User: How does a binder grip a surface of small hydrophobic side chains and exposed backbone, with a pair of glutamates alongside? That is the problem posed by this site on a putative peroxiredoxin from Sphingomonadaceae.

Target: MPDMRGLTVILTGTDPERFHAALSVAAAHAATGASTQIFLEGRAVVLLAERSPAPGDGDRHANGLPTLAEMREEATHLGVRLIACQGGMALAGLVIDALGPNVEAGGLVGLMTRLGDDRLVTL

Starting minibinder, 88 residues: MTPLEIARANLARVVKGSARFMELQAKRLIRNIPERLAAAGPDDPETRRVIRAAIRRFLSDGRDLLALIGEHVRAVAEAEAEERRRRQ

Predicted starting complex, target first:
Amino acid sequence: MPDMRGLTVILTGTDPERFHAALSVAAAHAATGASTQIFLEGRAVVLLAERSPAPGDGDRHANGLPTLAEMREEATHLGVRLIACQGGMALAGLVIDALGPNVEAGGLVGLMTRLGDDRLVTL
Amino acid sequence: MTPLEIARANLARVVKGSARFMELQAKRLIRNIPERLAAAGPDDPETRRVIRAAIRRFLSDGRDLLALIGEHVRAVAEAEAEERRRRQ
């Protein structure tokens, strides 16, 4: 029987290259039709407010691959949910409006109570 | 939901996700290939290499998603056959 388990990616740290990787994995999973979300833990929430190119975006563009901004747009279009850690927002002095459209606020307890049989990956 | 209803709903979700993903990839190719050809010309070896690699990635993803759709089509067919057996 084919598998329709969801994917939950927990992203830590503030490295935009890891954010691109998380979005890439999430977009590929969303292509299968299963539920997909990225939880930006702690200080990682600052990546949602950042609009600067990722260090690897030049090489991506040169090779016909999506940049960080393109990957975020495409992942969101595919139904990937972006969840900002409420504790992380408080630490960074950010409010949800600063993080852009299509971002939910949430906490780790809420994430774990709804996790079910999702695949869980930390980046 | 019955097993058949579940299998049908899953097939619909896989088809929708696959179609949206491949549409995005196709739009990227449609935008990027003419831009590259205009910038470097069709005879530039590096431009040709990048274009071919992008097309290969597109076709590879398409094949993988079609295989996944096939798995779900077979699951629906099996669920339909089981339902027919239960009604006999």

Expert: It needs close packing, well-placed hydrogen bonds and compatible charges, supplied here by two binder helices. Nothing has been tested at the bench, so all structures and binding outcomes are computed predictions.

User: Binder Phe21 packs against target Ala31 and Leu78, and Arg36 hydrogen-bonds to the target backbone at His61 and Ala62. Tell me what Phe21Gly+Arg36Lys does to affinity.

Expert: It lowers predicted affinity. Gly21 hardly reaches either partner, Lys36 keeps only the Ala62 bond, and binder Arg20 loses its bond to target His77. Removing the ring probably leaves a hydrophobic gap.

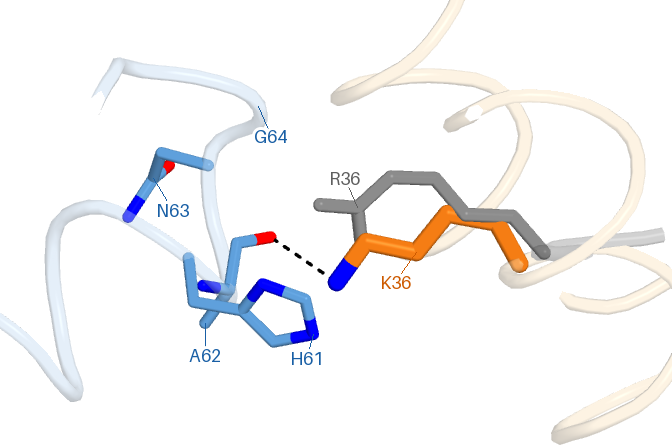
Arg36Lys near target His61, Ala62 and Asn63, with the old side chain gray, the new one orange and target residues blue. These views use one predicted model apiece and draw its polar contacts as dashes; the text goes by what most predictions agree on, which may be fewer bonds.

User: Val14 sits against target Met4, while Arg57 bonds to the target's Asn63 backbone and leans on its Leu65. Would Val14Ile+Arg57Ala beat the starting design?

Expert: Probably not; it is predicted to fall far short. No reliable bound arrangement emerges. Losing arginine's reach to the target loop seems the likelier cause, though the mutations aren't separated.

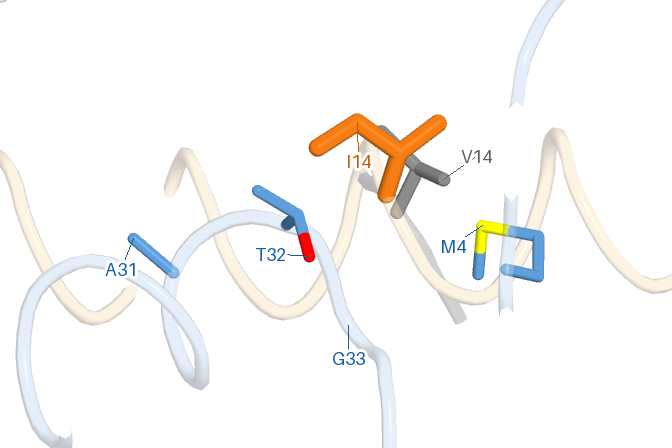
Val14Ile beside target Met4, Thr32 and Gly33.

User: I'm worried Ser18Ala+Arg36Ala+Leu65Val might wreck binding. Binder Ser18 and Leu65 both contact target Ala31, and Arg36 has its two backbone bonds. Should I be?

Expert: Yes, binding is predicted to worsen. Ala18 keeps only the backbone-to-backbone bond with Ala31, while Ala36 and Val65 make no lasting contact. The shorter side chains apparently cannot bridge the gap.

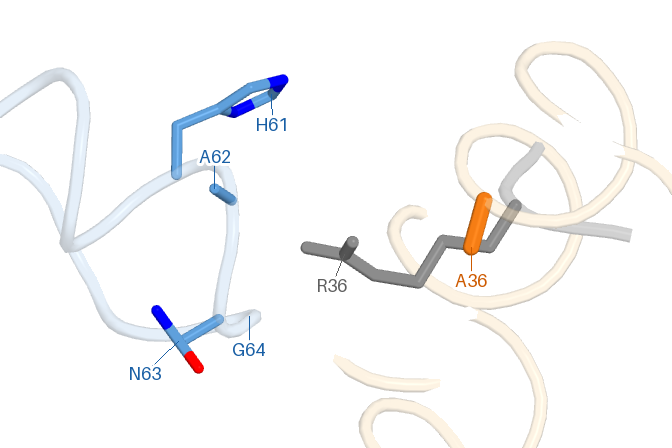
Arg36Ala near target His61 and Ala62.

User: Asn10 rests on target Met4, and Arg20 bonds to the target's His77 backbone. What's the effect of Asn10Gln+Arg20Ala?

Expert: Negative, as modelled. Gln10 still meets Met4, but Ala20 only brushes target Leu78. The lost bond may contribute, despite a new salt bridge between binder Arg31 and target Glu70.

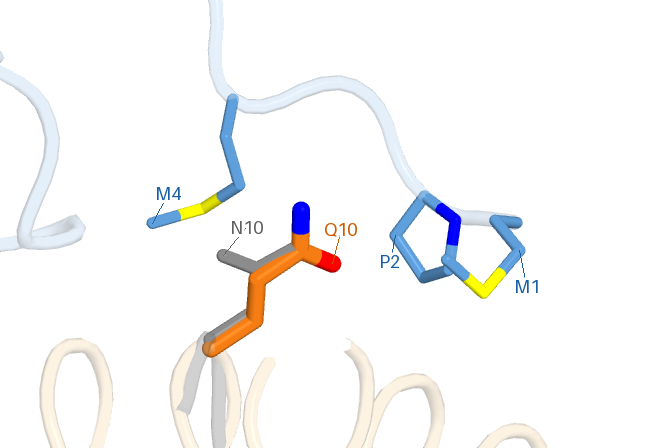
Asn10Gln near target Met1, Pro2 and Met4.

User: Gln25 grazes target Glu74, while Arg28 forms a salt bridge with it and lies against target Pro66. What does Gln25Asp+Arg28Ser do to affinity?

Expert: Predicted affinity drops sharply, and the binder has no convincing placement. Removing a positive charge and adding a negative one beside a glutamate plausibly turns attraction into repulsion.

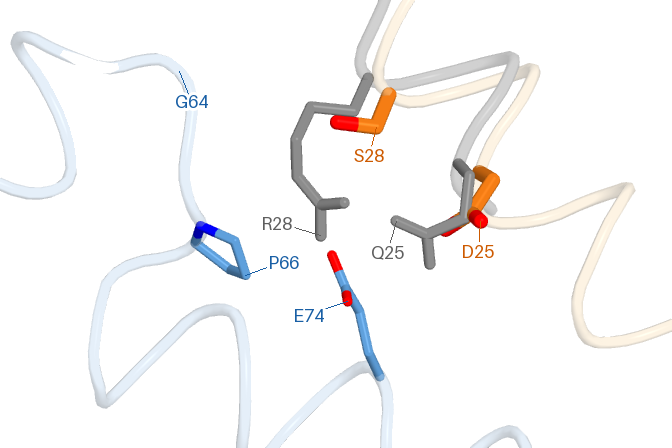
Arg28Ser and Gln25Asp near target Pro66 and Glu74.

User: Arg13 packs on target Met4 and Gly33, bonding to the latter's backbone. Leu24 lies against target Glu74, His77 and Leu78, and Asn32 skims target Gly64. If built, would Arg13Lys+Leu24Met+Asn32His bind better than the start?

Expert: Most likely, yes, by prediction, so it becomes the working design. Lys13 and Met24 keep the same packing partners, though the Gly33 bond goes. His32 settles against target Asn63 and Gly64, and binder Arg28 gains target Gly64 and Leu65. Fuller coverage of that loop may explain the gain.

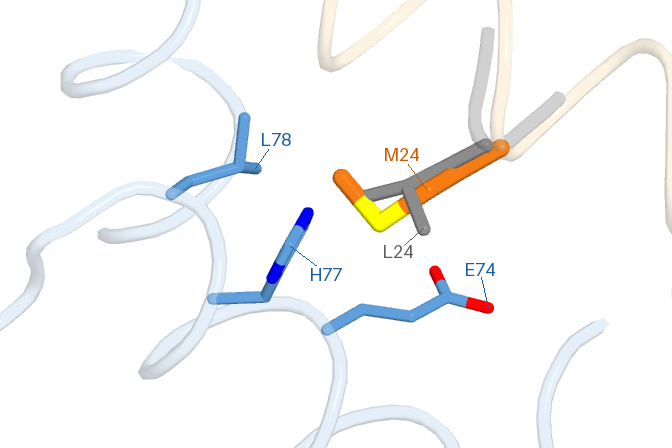
Leu24Met against target Glu74, His77 and Leu78.

User: Should I fear for binding with Asn10Asp+His72Phe? Asn10 touches target Met4, and His72, on the second helix, touches target Pro2 and Met4.

Expert: Yes, it is expected to bind less well than the working design. Both replacements keep their partners, while binder Lys13 loses target Gly33. The contacts offer no clear explanation.

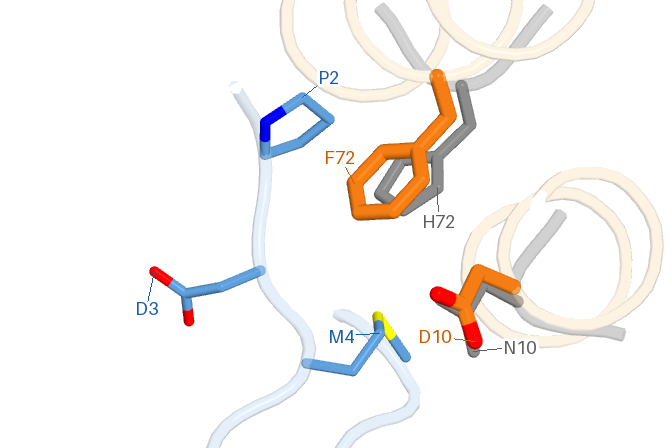
His72Phe and Asn10Asp near target Pro2, Asp3 and Met4.

User: Phe21 covers target Ala31 and Leu78, Gln25 grazes target Glu74, and Arg57 holds target Asn63 and Leu65. Your short verdict on Phe21Ile+Gln25Leu+Arg57Asn?

Expert: Strongly negative, computationally. Ile21 retains both partners, but Leu25 and Asn57 make no stable contact, and binder Arg28 slips off target Gly64 and Leu65. As with alanine at 57, a weakened hold on the loop is a likely factor.

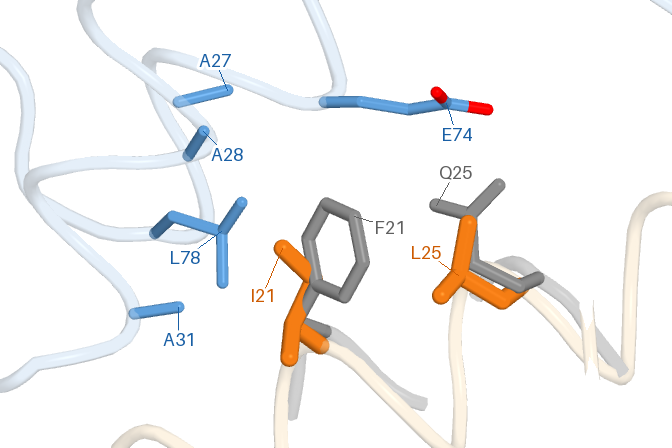
Phe21Ile and Gln25Leu near target Ala31, Glu74 and Leu78.

User: Arg28 now spans target Gly64, Leu65 and Pro66 and pairs with Glu74, while Glu35 just reaches target His61. Tell me how Arg28Glu+Glu35Gly changes affinity.

Expert: It greatly lowers computed affinity. Glu28 keeps Pro66 but sits close to Glu74, where the like charges probably repel. Gly35 loses contact and may also loosen the helix.

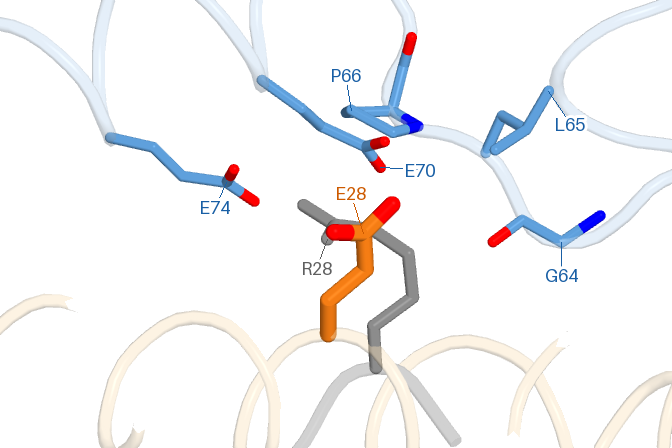
Arg28Glu near target Pro66, Glu70 and Glu74.

User: Lys13 lies on target Met4 and Gly33; Glu35 and Glu71 lightly touch target His61 and Pro2, respectively. Would Lys13Glu+Glu35Gln+Glu71Arg outdo the working design?

Expert: Probably not; the prediction puts it behind. Gln35 and Arg71 remain marginal, Glu13 loses Met4, and binder Arg20 loses its bond to target His77. Glutamate's shorter hydrocarbon stretch may cover methionine less well.

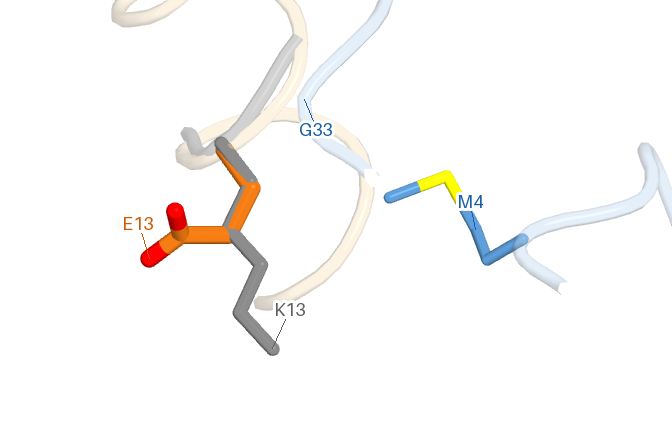
Lys13Glu beside target Met4 and Gly33.

User: Ile6 grazes target Met1, Asn10 meets target Met4, and Phe21 covers target Ala31 and Leu78. Is Ile6Glu+Asn10Ser+Phe21Tyr cause for worry?

Expert: Yes, modelled binding weakens. Tyr21 keeps both partners, Glu6 disengages, and Ser10 bonds to target Asp3 instead. Binder Lys13 and Val14 also lose Met4, so disturbed packing around that methionine may be responsible.

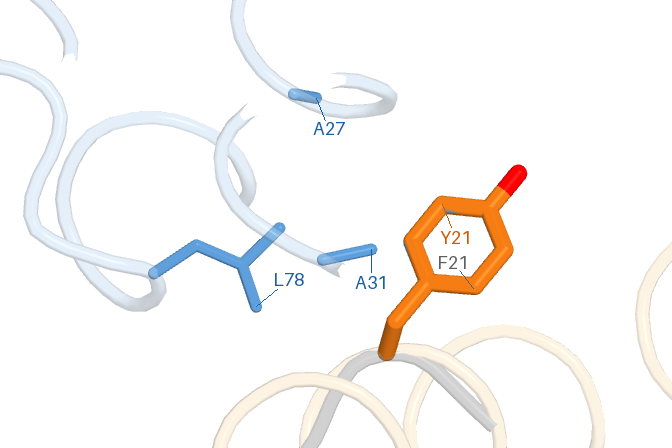
Phe21Tyr near target Ala27, Ala31 and Leu78.

User: Ser18 bonds backbone to backbone with target Ala31, and Glu71 skims target Pro2. The effect of Ser18Arg+Glu71Met?

Expert: Neutral, in the prediction, so the working design stays. Arg18 preserves the bond, which needs no particular side chain. Met71 packs against Pro2 without evident benefit.

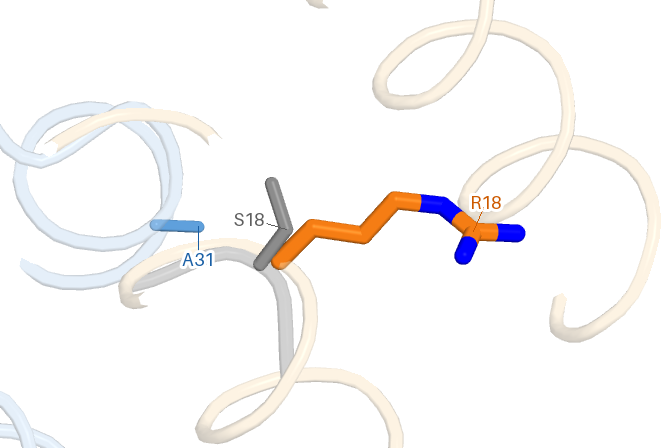
Ser18Arg beside target Ala31.

User: Lys13 contacts target Met4 and Gly33, and Met24 contacts target Glu74, His77 and Leu78. What does reverting them, Lys13Arg+Met24Leu, do to affinity?

Expert: It leaves predicted affinity about unchanged, with the same packing partners. Only His32 distinguishes this variant from the start, which points to Asn32His as the source of the earlier gain. The working design keeps Lys13 and Met24.

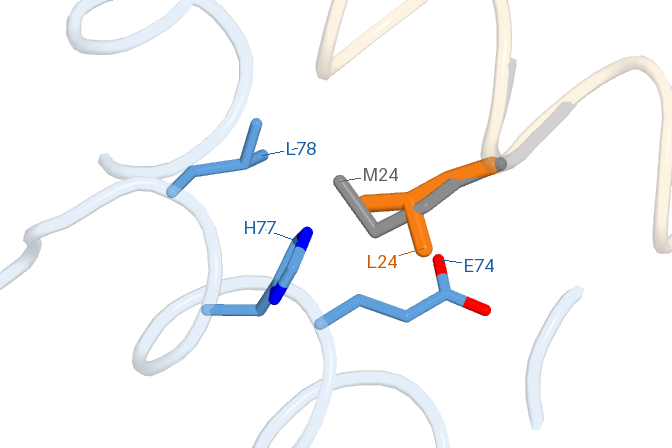
Met24Leu against target Glu74, His77 and Leu78.

User: His32 rests on target Asn63 and Gly64, and Asp61 has no regular partner. Assuming His32Thr+Asp61Ala were built, would it beat the working design?

Expert: Probably not; they are predicted to be even, so neither mutation is kept. Thr32 holds only Gly64, and Ala61 stays uninvolved. A new bond from binder Arg49 to Asn63 may compensate, so a ring at 32 seems optional.

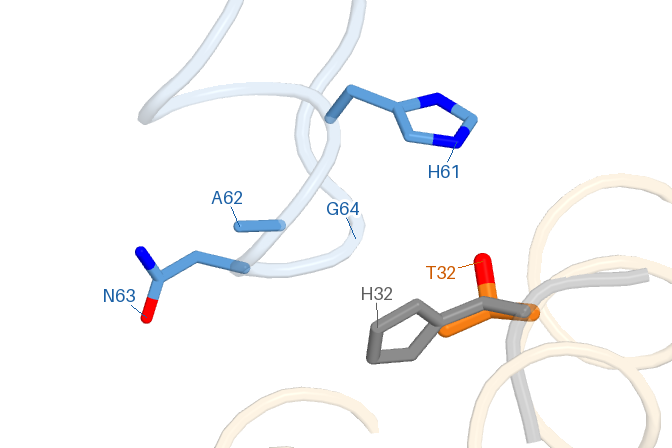
His32Thr near target Asn63 and Gly64.

User: Gly17 barely meets target Ala30, Ala31 and Leu78, Met24 packs on target Glu74, His77 and Leu78, and Val50 sits on target Asn63. Might Gly17Ile+Met24Gln+Val50Leu damage binding?

Expert: Yes, it is predicted to suffer. Ile17 packs against Ala31 and Leu78, but neighboring Ser18 loses its backbone bond to Ala31. Gln24 bonds to the Glu74 backbone while giving up His77, and Leu50 only grazes the loop. Branched bulk at 17 may shift the helix, though any of the three could be responsible.

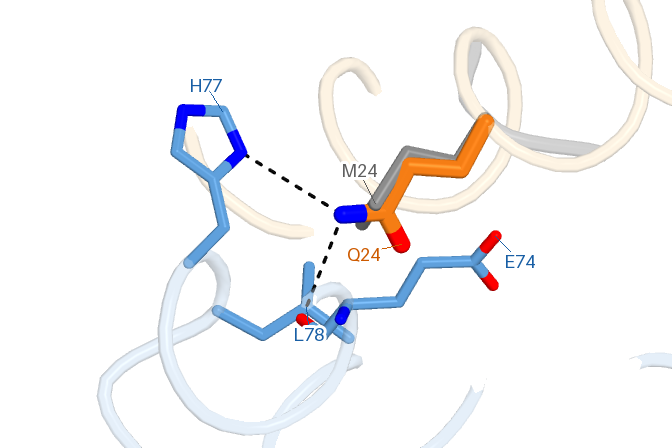
Met24Gln near target Glu74, His77 and Leu78.

User: With Phe21 on target Ala31 and Leu78, and His32 on target Asn63 and Gly64, what's the effect of Phe21Ala+His32Ser?

Expert: Negative, as computed. Ala21 reaches only Ala31, Ser32 leaves the loop, and binder Arg28 loses target Gly64 and Leu65. Both replacements are probably too small to fill their spaces.

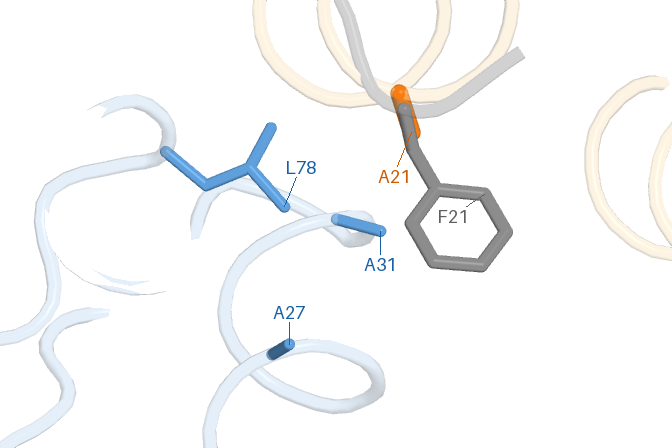
Phe21Ala near target Ala27, Ala31 and Leu78.

User: Arg20 bonds to the target's His77 backbone, Arg28 links the target loop with Glu74, and Glu35 brushes target His61. Tell me what Arg20Leu+Arg28Gln+Glu35Gly does to affinity.

Expert: It lowers it markedly, according to the prediction. Leu20 makes only glancing contact, and Gly35 has no steady partner. Gln28 keeps target Pro66 and hydrogen-bonds to target Glu70 and Glu74, but neutral bonds apparently cannot replace arginine's charge and wider loop coverage.

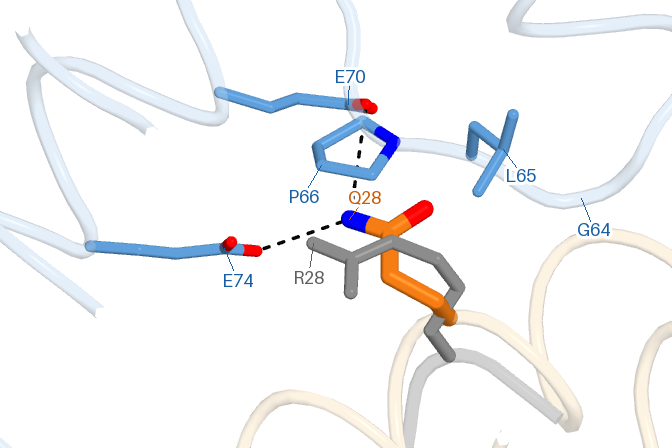
Arg28Gln near target Pro66, Glu70 and Glu74.

User: Gly17 lies just within reach of target Ala30, Ala31 and Leu78, and His32 packs on target Asn63 and Gly64. Would Gly17Asn+His32Phe bind better than the working design?

Expert: Most likely, yes; predicted binding improves, and this becomes the working design. Asn17 bonds to the target backbone at Ala30 and Leu78 and packs against Ala31 and Gly33. Phe32 adds target Ala62 to its contacts, and binder Glu35 gains a bond to target His61. An amide suits exposed backbone and a flat ring suits the loop, so either or both may help.

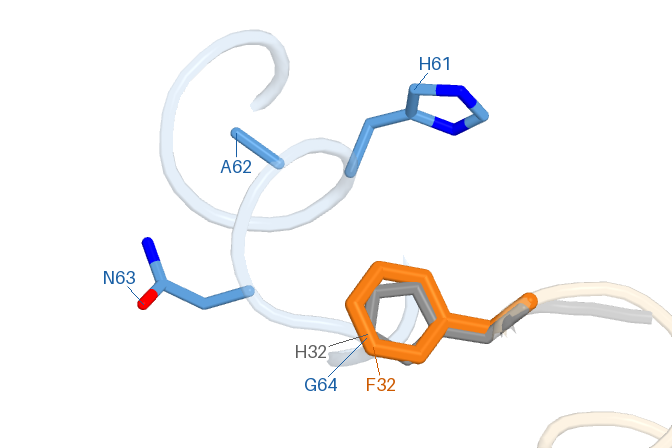
His32Phe against target Ala62, Asn63 and Gly64.

User: Val14 touches target Met4, Ala19 has no consistent partner, and Arg20 bonds to the target's His77 backbone. Should Val14Phe+Ala19Gly+Arg20Leu worry me?

Expert: No, it seems to leave predicted binding alone, and the working design stands. Phe14 moves to target Thr32, Gly19 remains uninvolved, and Leu20 packs against His77. Binder Gln25 gains a bond to target Glu74, while His72 loses Met4. These exchanges may cancel, and Arg20's bond looks replaceable.

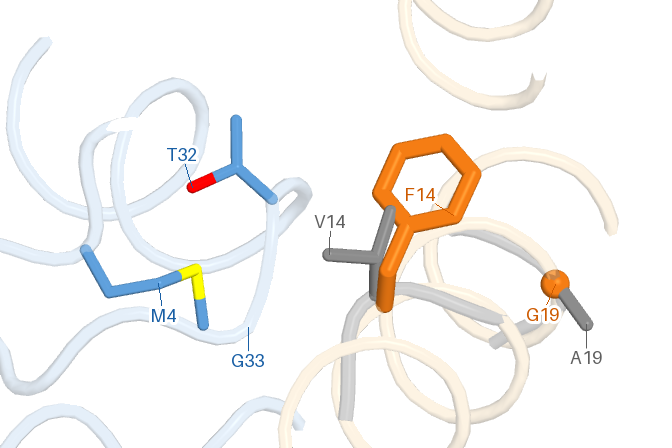
Val14Phe and Ala19Gly near target Met4, Thr32 and Gly33.

User: Which design comes out best overall?

Expert: The one carrying Arg13Lys+Gly17Asn+Leu24Met+Asn32Phe. It is predicted to bind far better than the start, with a confidently modelled interface.

Final sequence: MTPLEIARANLAKVVKNSARFMEMQAKRLIRFIPERLAAAGPDDPETRRVIRAAIRRFLSDGRDLLALIGEHVRAVAEAEAEERRRRQ

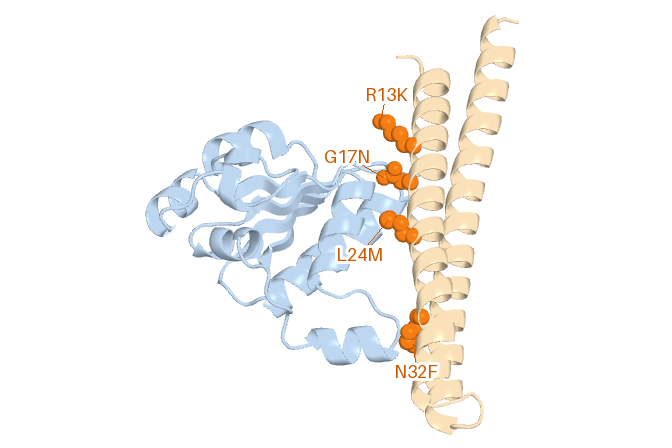
The whole final complex, with the target pale blue, the binder pale orange and side chains that differ from the start as orange spheres.

User: What does this target want from a binder?

Expert: The predictions favor arginine at binder position 28, lying along target Gly64 to Pro66 and pairing with Glu70 and Glu74, and arginine at 57, reaching the target's Asn63 backbone. Every variant replacing either has much weaker predicted binding, though each carries other mutations too.

They also favor phenylalanine at 21 over target Ala31 and Leu78, with methionine or leucine nearby at 24. Position 32 needs a side chain that lies against the target loop: histidine and threonine serve, and phenylalanine does best in combination with Asn17, which bonds to exposed target backbone. Around target Met4, the preference is for Asn10 and a long lysine or arginine at 13. Positions 14, 18, 20 and 71 tolerate some change.

The modelling argues against acidic residues facing target Glu74, tiny side chains at 21, shortening the arginines that reach the loop, and added bulk that costs the backbone bond between binder position 18 and target Ala31.